Side-chain swaps in a minibinder against a glutaredoxin domain

The target is a glutaredoxin domain-containing protein from Actinomycetota: MSEIVLYGADWCGDCRRAKAWLREHEVPFTDVDVEHDDAARDKAIEIAGGRKNIPVIVLPDGAVLVEPTTTQLAQAIKR

The starting design is a minibinder of 78 residues: GSEELSREEKLALFKALVREQGILDDLDDEARAEYERALERWVDLKGGSPDAVRRLVRDFRENVEDHKRRRRRRRRAG

Co-folded model of the target and the binder:
């Protein structure tokens, strides 16, 4: 099973809240820094359909969440 | 009913809130210039709702305060 991938930045409060939720619920994920990695940033933008917004969260089935609320994240994972 | 702000409107609001709250007032000129340049990068990373901009300002303030806290510690330690 593939792992959740989160594209974000350390300063980003929404990114931190999403990661805190994932850790609290013991959901494994890969944390990808887009601030210091141009290739990662370009990939996150491509995945988000051209939007620069963060976080961009890719679920194991390939579904993409852009700036999700914690409720949206939880619902997407448990579906 | 869209509440989405344009990039120009987001940047203007972001700058206005940073100025209104005095976030950069206590920085030396070099640090202030660096943070002012950073505003342009930060504004693109959040959606266009006014609430998203307010969250961005909060994150920005925390970053600046953390910077100031680190400088104070260095001065006292040195």

The site combines hydrophobic loop residues, the target's Trp11, Cys12 and Ile54, with charged neighbours: acidic Asp14 and Glu67, and basic Arg16, Arg17 and Lys52. The binder meets this surface with its second and third helices and the loop between them.

Structures and outcomes alike are computed, not measured: each effect reflects how a structure prediction rates the interface. Every candidate is made by swapping residues in the running best, which at first is the starting design.

Candidate 1. D44P replaces the binder's Asp44, a helix 2 residue that lies against target Lys52 and forms a salt bridge with it. The predicted effect is negative. No reliable binding pose emerges. Proline removes the charge and lacks the amide hydrogen used in helical hydrogen bonds, and either loss could be responsible.

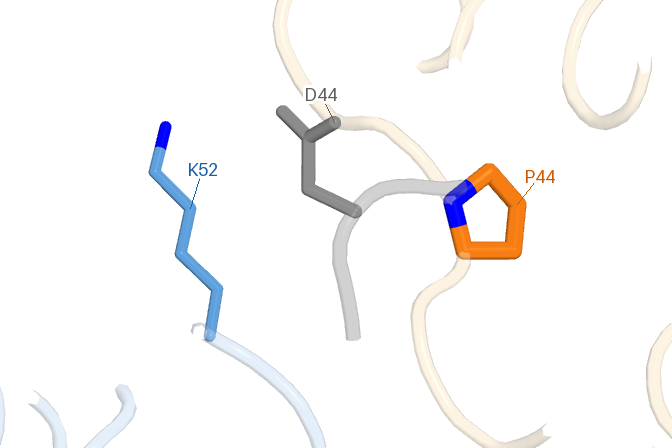
D44P laid onto the earlier design's pose, with the old side chain in gray, the new one in orange and target Lys52 in blue. Dashes in these pictures mark polar contacts in a single prediction; the discussion ignores those that don't recur across predictions.

Candidate 2. W42Q changes the helix 2 tryptophan that rests on target Trp11. The candidate ranks higher and becomes the running best. Gln42 still touches Trp11, while binder Asp59 gains a salt bridge to target Arg17. Some like charges draw closer, however, and binder Asp44, Leu56 and Glu62 each lose a contact. The smaller, polar side chain may let the helices settle differently against the site.

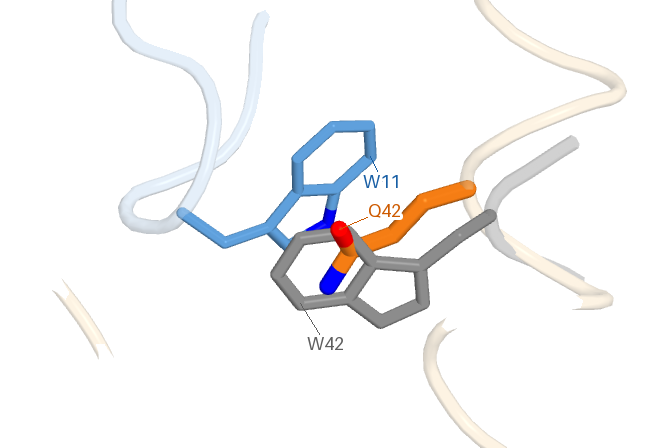
W42Q beside target Trp11.

Candidate 3. K46R alters binder Lys46, at the end of helix 2. This lysine touches target Trp11, forms salt bridges with target Asp14 and Glu67, and hydrogen-bonds to the target backbone at Ile54. The swap is predicted to be harmful. The binder can no longer be placed with confidence, which suggests that positive charge alone does not satisfy this position.

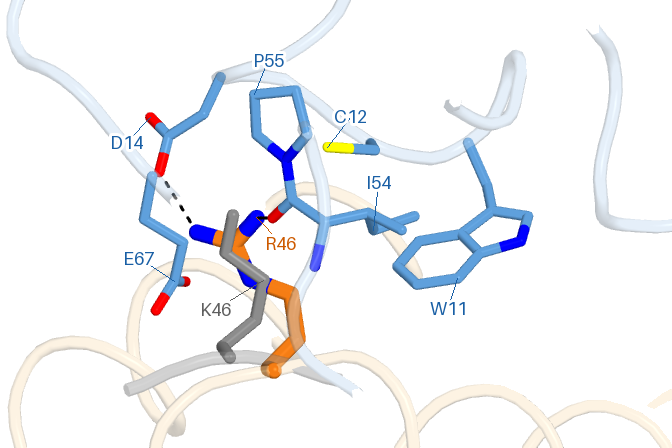
K46R among target Trp11, Asp14, Ile54 and Glu67.

Candidate 4. L45D replaces a helix 2 leucine that contacts target Trp11, Lys52 and Ile54 and shares a backbone hydrogen bond with Ile54. It comes out behind in the prediction, with an uncertain pose. A likely reason is that aspartate offers little hydrophobic surface and is costly to strip of water between nonpolar side chains.

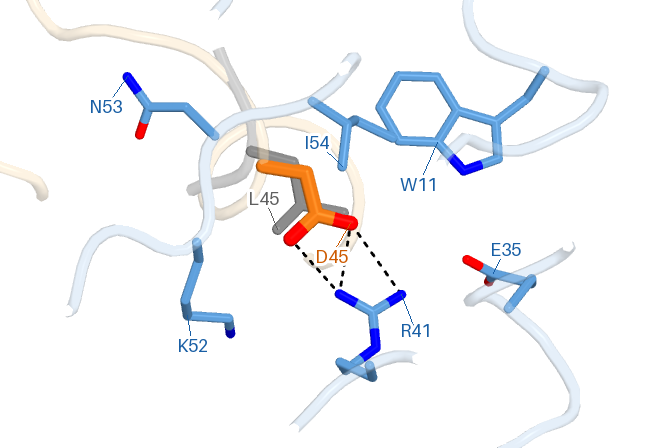
L45D with target Trp11, Lys52, Ile54 and their neighbours.

Candidate 5. D66R reverses the charge of binder Asp66, a helix 3 residue with no persistent target contact. This candidate ranks lower. The prediction settles on no dependable pose, so there are no new contacts to explain the result.

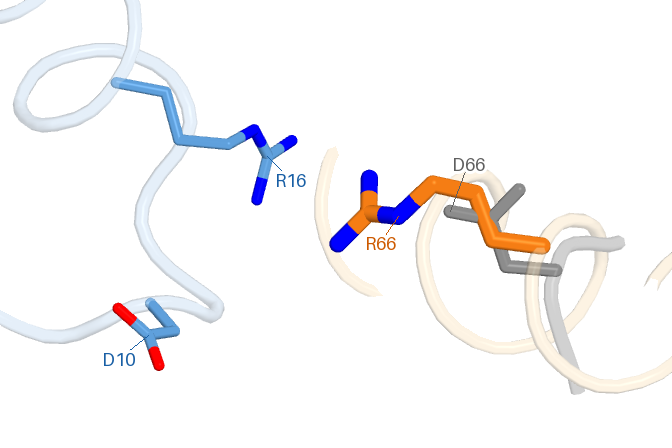
D66R near target Asp10 and Arg16.

Candidate 6. Q42F puts an aromatic ring where the binder's Gln42 meets target Trp11. The predicted effect is strongly negative, and the binding geometry becomes uncertain. Since glutamine also outranks tryptophan here, the position seems poorly suited to a bulky ring, despite its aromatic partner.

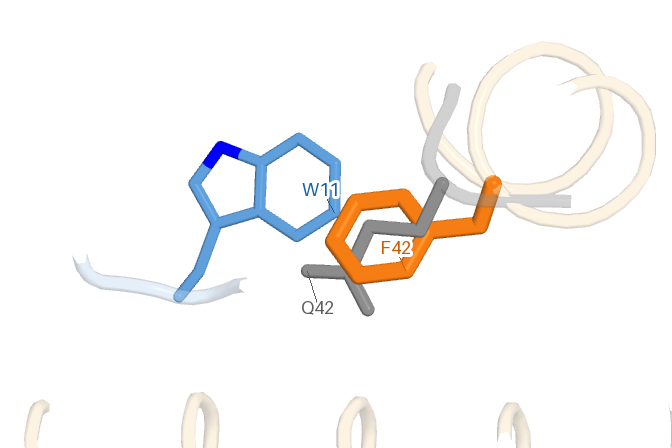
Q42F beside target Trp11.

Candidate 7. Q42M exchanges the same glutamine, still against target Trp11, for a flexible, nonpolar side chain of similar length. The swap is predicted to weaken binding. Again no trustworthy pose results. Size alone is therefore unlikely to explain the preference for glutamine, and its polar amide may matter.

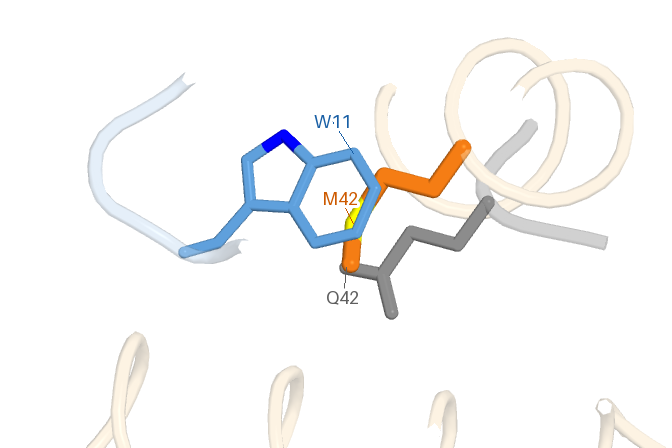
Q42M beside target Trp11.

Candidate 8. L39M changes binder Leu39, which sits in helix 2 and makes no lasting contact with the target. It comes out ahead in the prediction and joins W42Q in the running best. Met39 also stays off the target, but binder Glu62 recovers its salt bridge to target Arg16. The benefit is presumably indirect, perhaps through the way the binder's helices fit together.

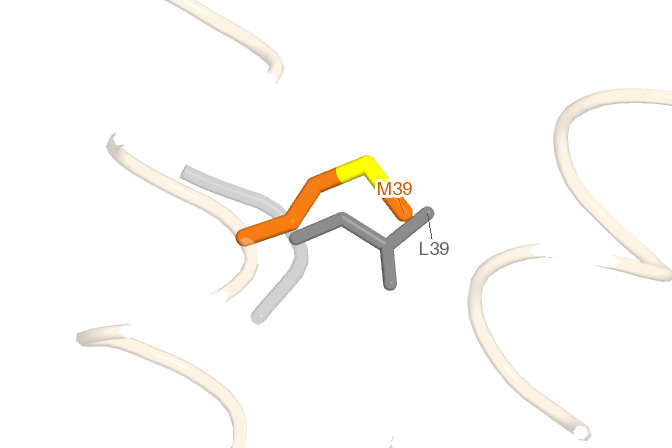
L39M, with no target residue close enough to draw.

Candidate 9. K46R is now made alongside Met39, with the binder's lysine still engaging target Trp11, Asp14, Glu67 and the Ile54 backbone. The candidate ranks far lower. Arg46 retains all those interactions and also presses against Asp14, so the contacts do not explain the drop. Its broad guanidinium group may fit less well than lysine's compact amine.

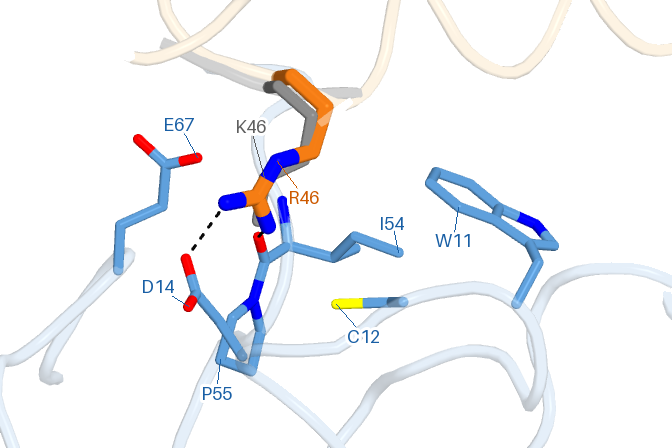
K46R surrounded by target Trp11, Asp14, Ile54 and Glu67.

Candidate 10. A52S adds a hydroxyl to binder Ala52, an early helix 3 residue without a regular partner on the target. The swap is predicted to be helpful and is carried forward with L39M and W42Q. Ser52 gains no stable contact either, leaving the improvement unexplained by the interface.

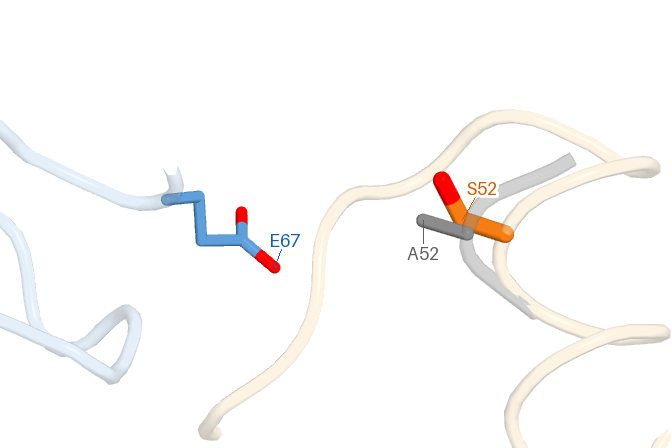
A52S near target Glu67.

Candidate 11. F14L/Q42H/K46F changes three binder residues: Phe14 in helix 1, which does not engage the target; Gln42, on target Trp11; and Lys46, which bridges target Asp14 and Glu67. Together they are predicted to be very harmful, and no clear pose is found. Phenylalanine cannot supply the lysine's salt bridges, a plausible cause, although the three effects cannot be separated.

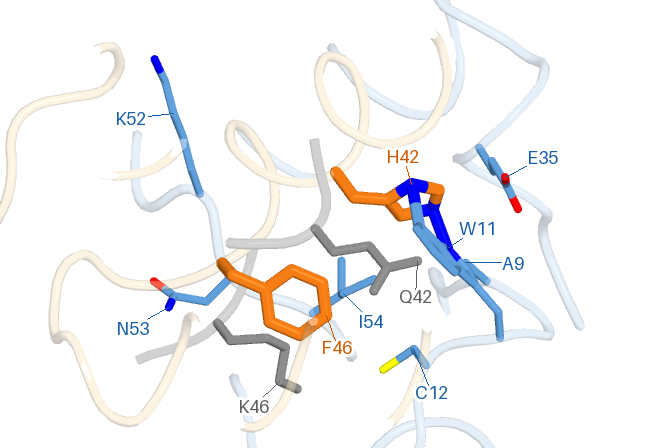
K46F and Q42H with target Trp11, Cys12, Ile54 and nearby residues.

Candidate 12. Y35F/Q42W/R58A alters binder Tyr35, a helix 2 residue outside the interface; Gln42, on target Trp11; and Arg58, a helix 3 residue near the like-charged target Arg17. The combination comes out far behind in the prediction. Trp42 touches Trp11, and neither Phe35 nor Ala58 holds a target contact. Binder Asp59 loses its salt bridge to Arg17 and its packing against target Gly13. Any relief of repulsion is apparently outweighed. The return of tryptophan may contribute, as candidate 2 suggests, but it is not isolated here.

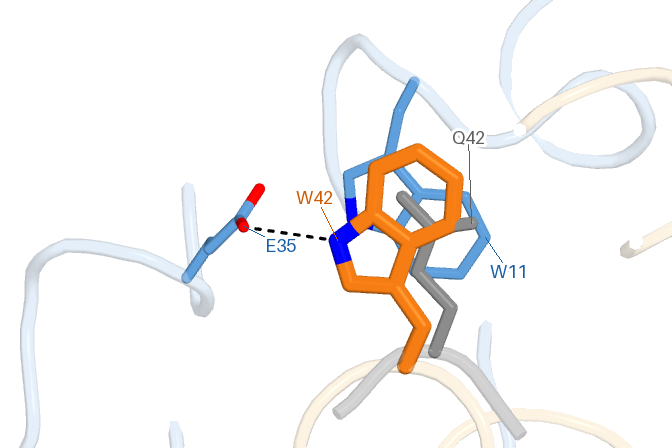
Q42W with target Trp11 and Glu35.

Candidate 13. L56M replaces binder Leu56 in helix 3, which in the current running best again leans on target Trp11. The predicted effect is negative. Met56 keeps no consistent contact with the target. Its longer, more flexible side chain may be harder to accommodate, though the lost contact need not be the cause.

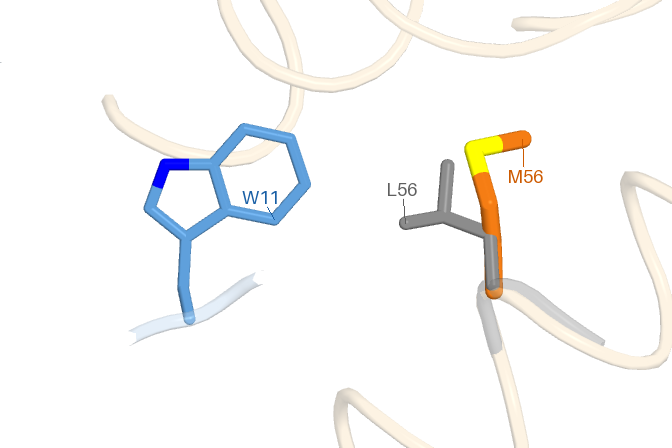
L56M near target Trp11.

Candidate 14. D66R is applied to the running best that now carries Met39 and Ser52, where binder Asp66 still lacks a target partner. It ranks lower. This time the arginine can be located, close to target Arg16, so repulsion between the two positive charges is a reasonable explanation.

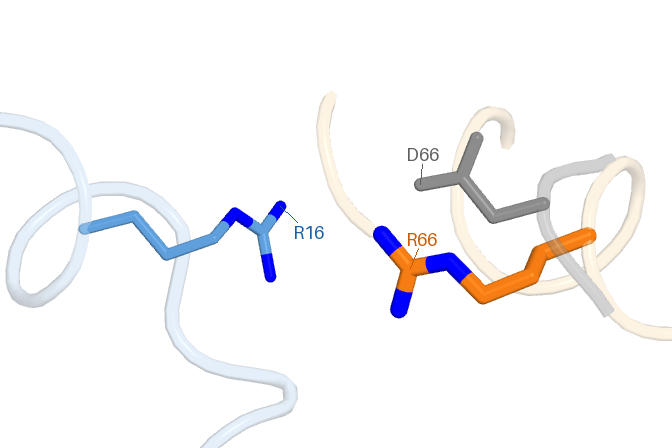
D66R beside target Arg16.

Candidate 15. Q42Y/G47S/R55S changes three interface residues of the binder. Gln42 touches target Trp11, loop residue Gly47 hydrogen-bonds through its backbone to target Glu67, and Arg55 in helix 3 forms a salt bridge with target Asp14. The set is predicted to weaken binding greatly and yields no credible pose. A ring at position 42, a less flexible loop and a missing charge could each contribute.

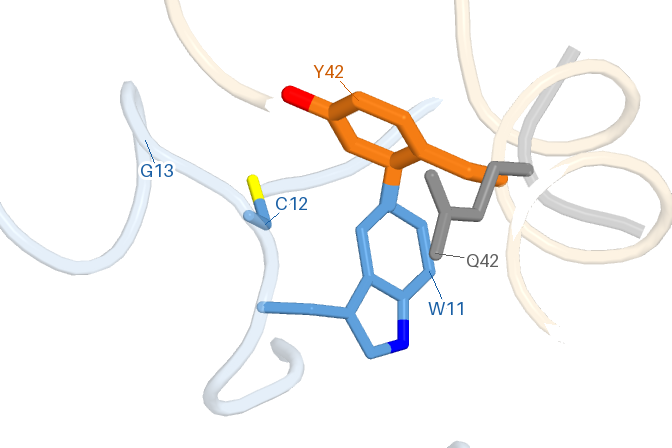
Q42Y with target Trp11, Cys12 and Gly13.

Candidate 16. K46R is made with Ser52 present, replacing a lysine that still reaches target Trp11, Asp14, Glu67 and the Ile54 backbone. The predicted effect is strongly negative. Arg46 keeps the salt bridges and lies against Trp11 and Asp14, but loses the hydrogen bond to Ile54. Candidate 9 retains that bond and also falls far behind, so side-chain shape is the more likely common cause.

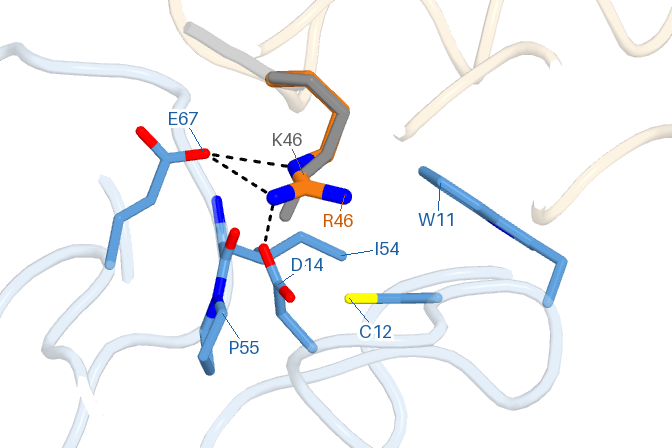
K46R with target Trp11, Asp14, Ile54 and Glu67.

Candidate 17. P50V replaces binder Pro50, in the loop between helices 2 and 3, where it has no sustained target contact. The swap is predicted to be harmful. Val50 likewise stays clear of the target. Binder Arg55 gains a salt bridge to target Glu67, while binder Leu56 leaves target Trp11. Proline's rigidity may help the loop hold the two helices in position.

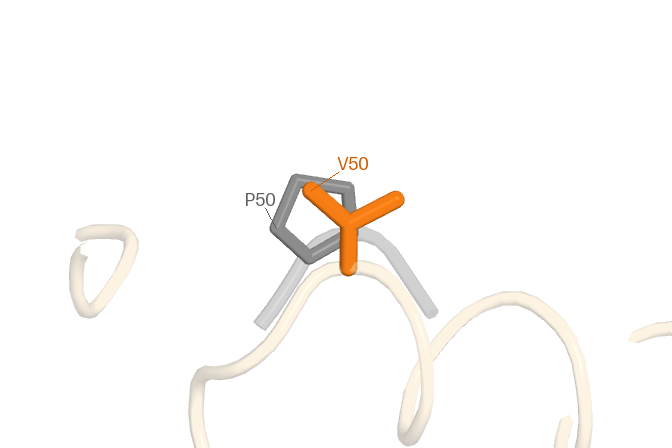
P50V, with no target residue near enough to show.

Candidate 18. L56N puts a small polar side chain in place of the binder leucine that contacts target Trp11. It is predicted to be harmless, ranking about level, and the running best keeps leucine. Asn56 only grazes target Asp14. The Trp11 contact thus appears dispensable at this position, and its loss alone is unlikely to explain the result with methionine.

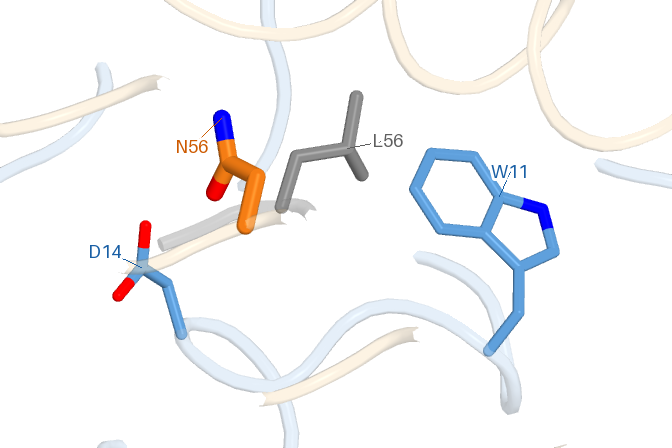
L56N with target Trp11 and Asp14.

Candidate 19. F14L/F60A/D66R changes binder Phe14 in helix 1 and Phe60 and Asp66 in helix 3, none of which holds a target contact. The candidate ranks far higher and becomes the running best. Leu14 and Ala60 remain outside the interface. Arg66 forms a salt bridge with target Asp10, hydrogen-bonds to its backbone, and lies against target Arg16 despite their like charges. Binder Arg41 now rests on target Glu35. Binder Leu45 shifts its packing from target Lys52 and Ile54 to target Val34 and Arg41, and binder Lys46 loses its hydrogen bond to Ile54. Because D66R alone ranks lower, shrinking one or both phenylalanines may reshape the binder so that the arginine reaches Asp10. The credit belongs to the combination.

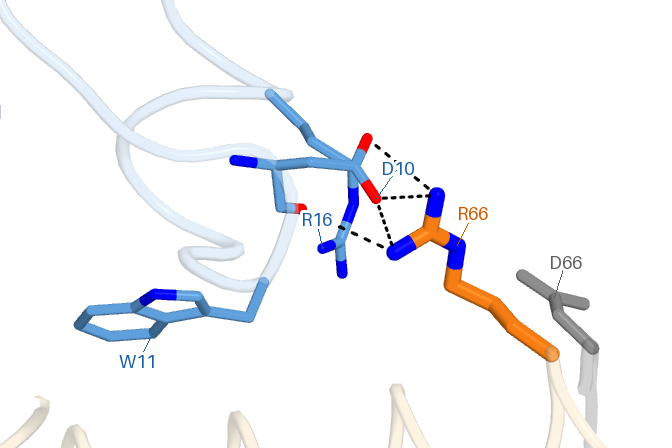
D66R with target Asp10, Trp11 and Arg16.

The best design overall is candidate 19, which carries F14L/L39M/W42Q/A52S/F60A/D66R and ranks far above the start in the prediction. Its sequence is: GSEELSREEKLALLKALVREQGILDDLDDEARAEYERAMERQVDLKGGSPDSVRRLVRDARENVERHKRRRRRRRRAG

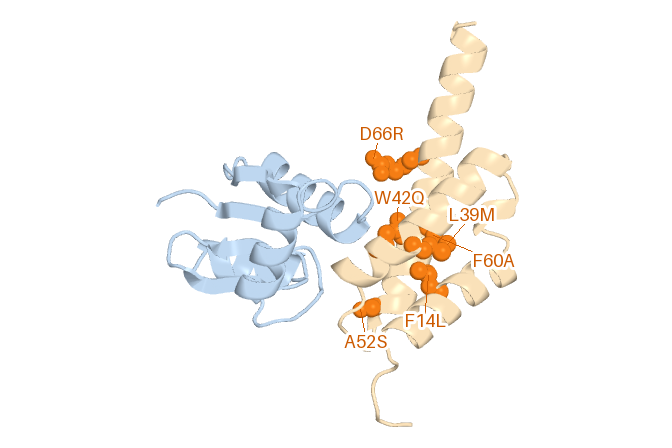
The final complex, with the target in pale blue, the binder in pale orange and the side chains that differ from the start as orange spheres.

The predictions favor a binder that surrounds target Trp11 and pairs with the charges around it. In the confidently modelled final interface, binder Gln42, Leu45, Lys46, Leu56 and Asn63 all touch that tryptophan. Position 42 does best with glutamine, position 45 prefers hydrophobic leucine to aspartate, and position 46 calls for lysine, paired with target Asp14. Position 56 accepts leucine or asparagine. In the binder's loop, Gly47 and Gly48 make backbone hydrogen bonds with target Lys52, and proline is preferred to valine at position 50.

Around this centre, the favored design pairs binder Arg41 with target Glu35 and Asp38, binder Arg55 with target Asp14, and binder Glu62 with target Arg16 and Arg17, while binder Asp59 hydrogen-bonds to the backbone of target Gly13. These roles are seen in the model but not tested by single swaps. Binder Arg66 is favored only in company with Leu14 and Ala60, and Met39 and Ser52 help without holding the target, so positions outside the interface also deserve attention. The predictions argue against proline at binder position 44, aspartate at 45, arginine at 46, aromatic rings or methionine at 42, methionine at 56, and arginine at 66 on its own.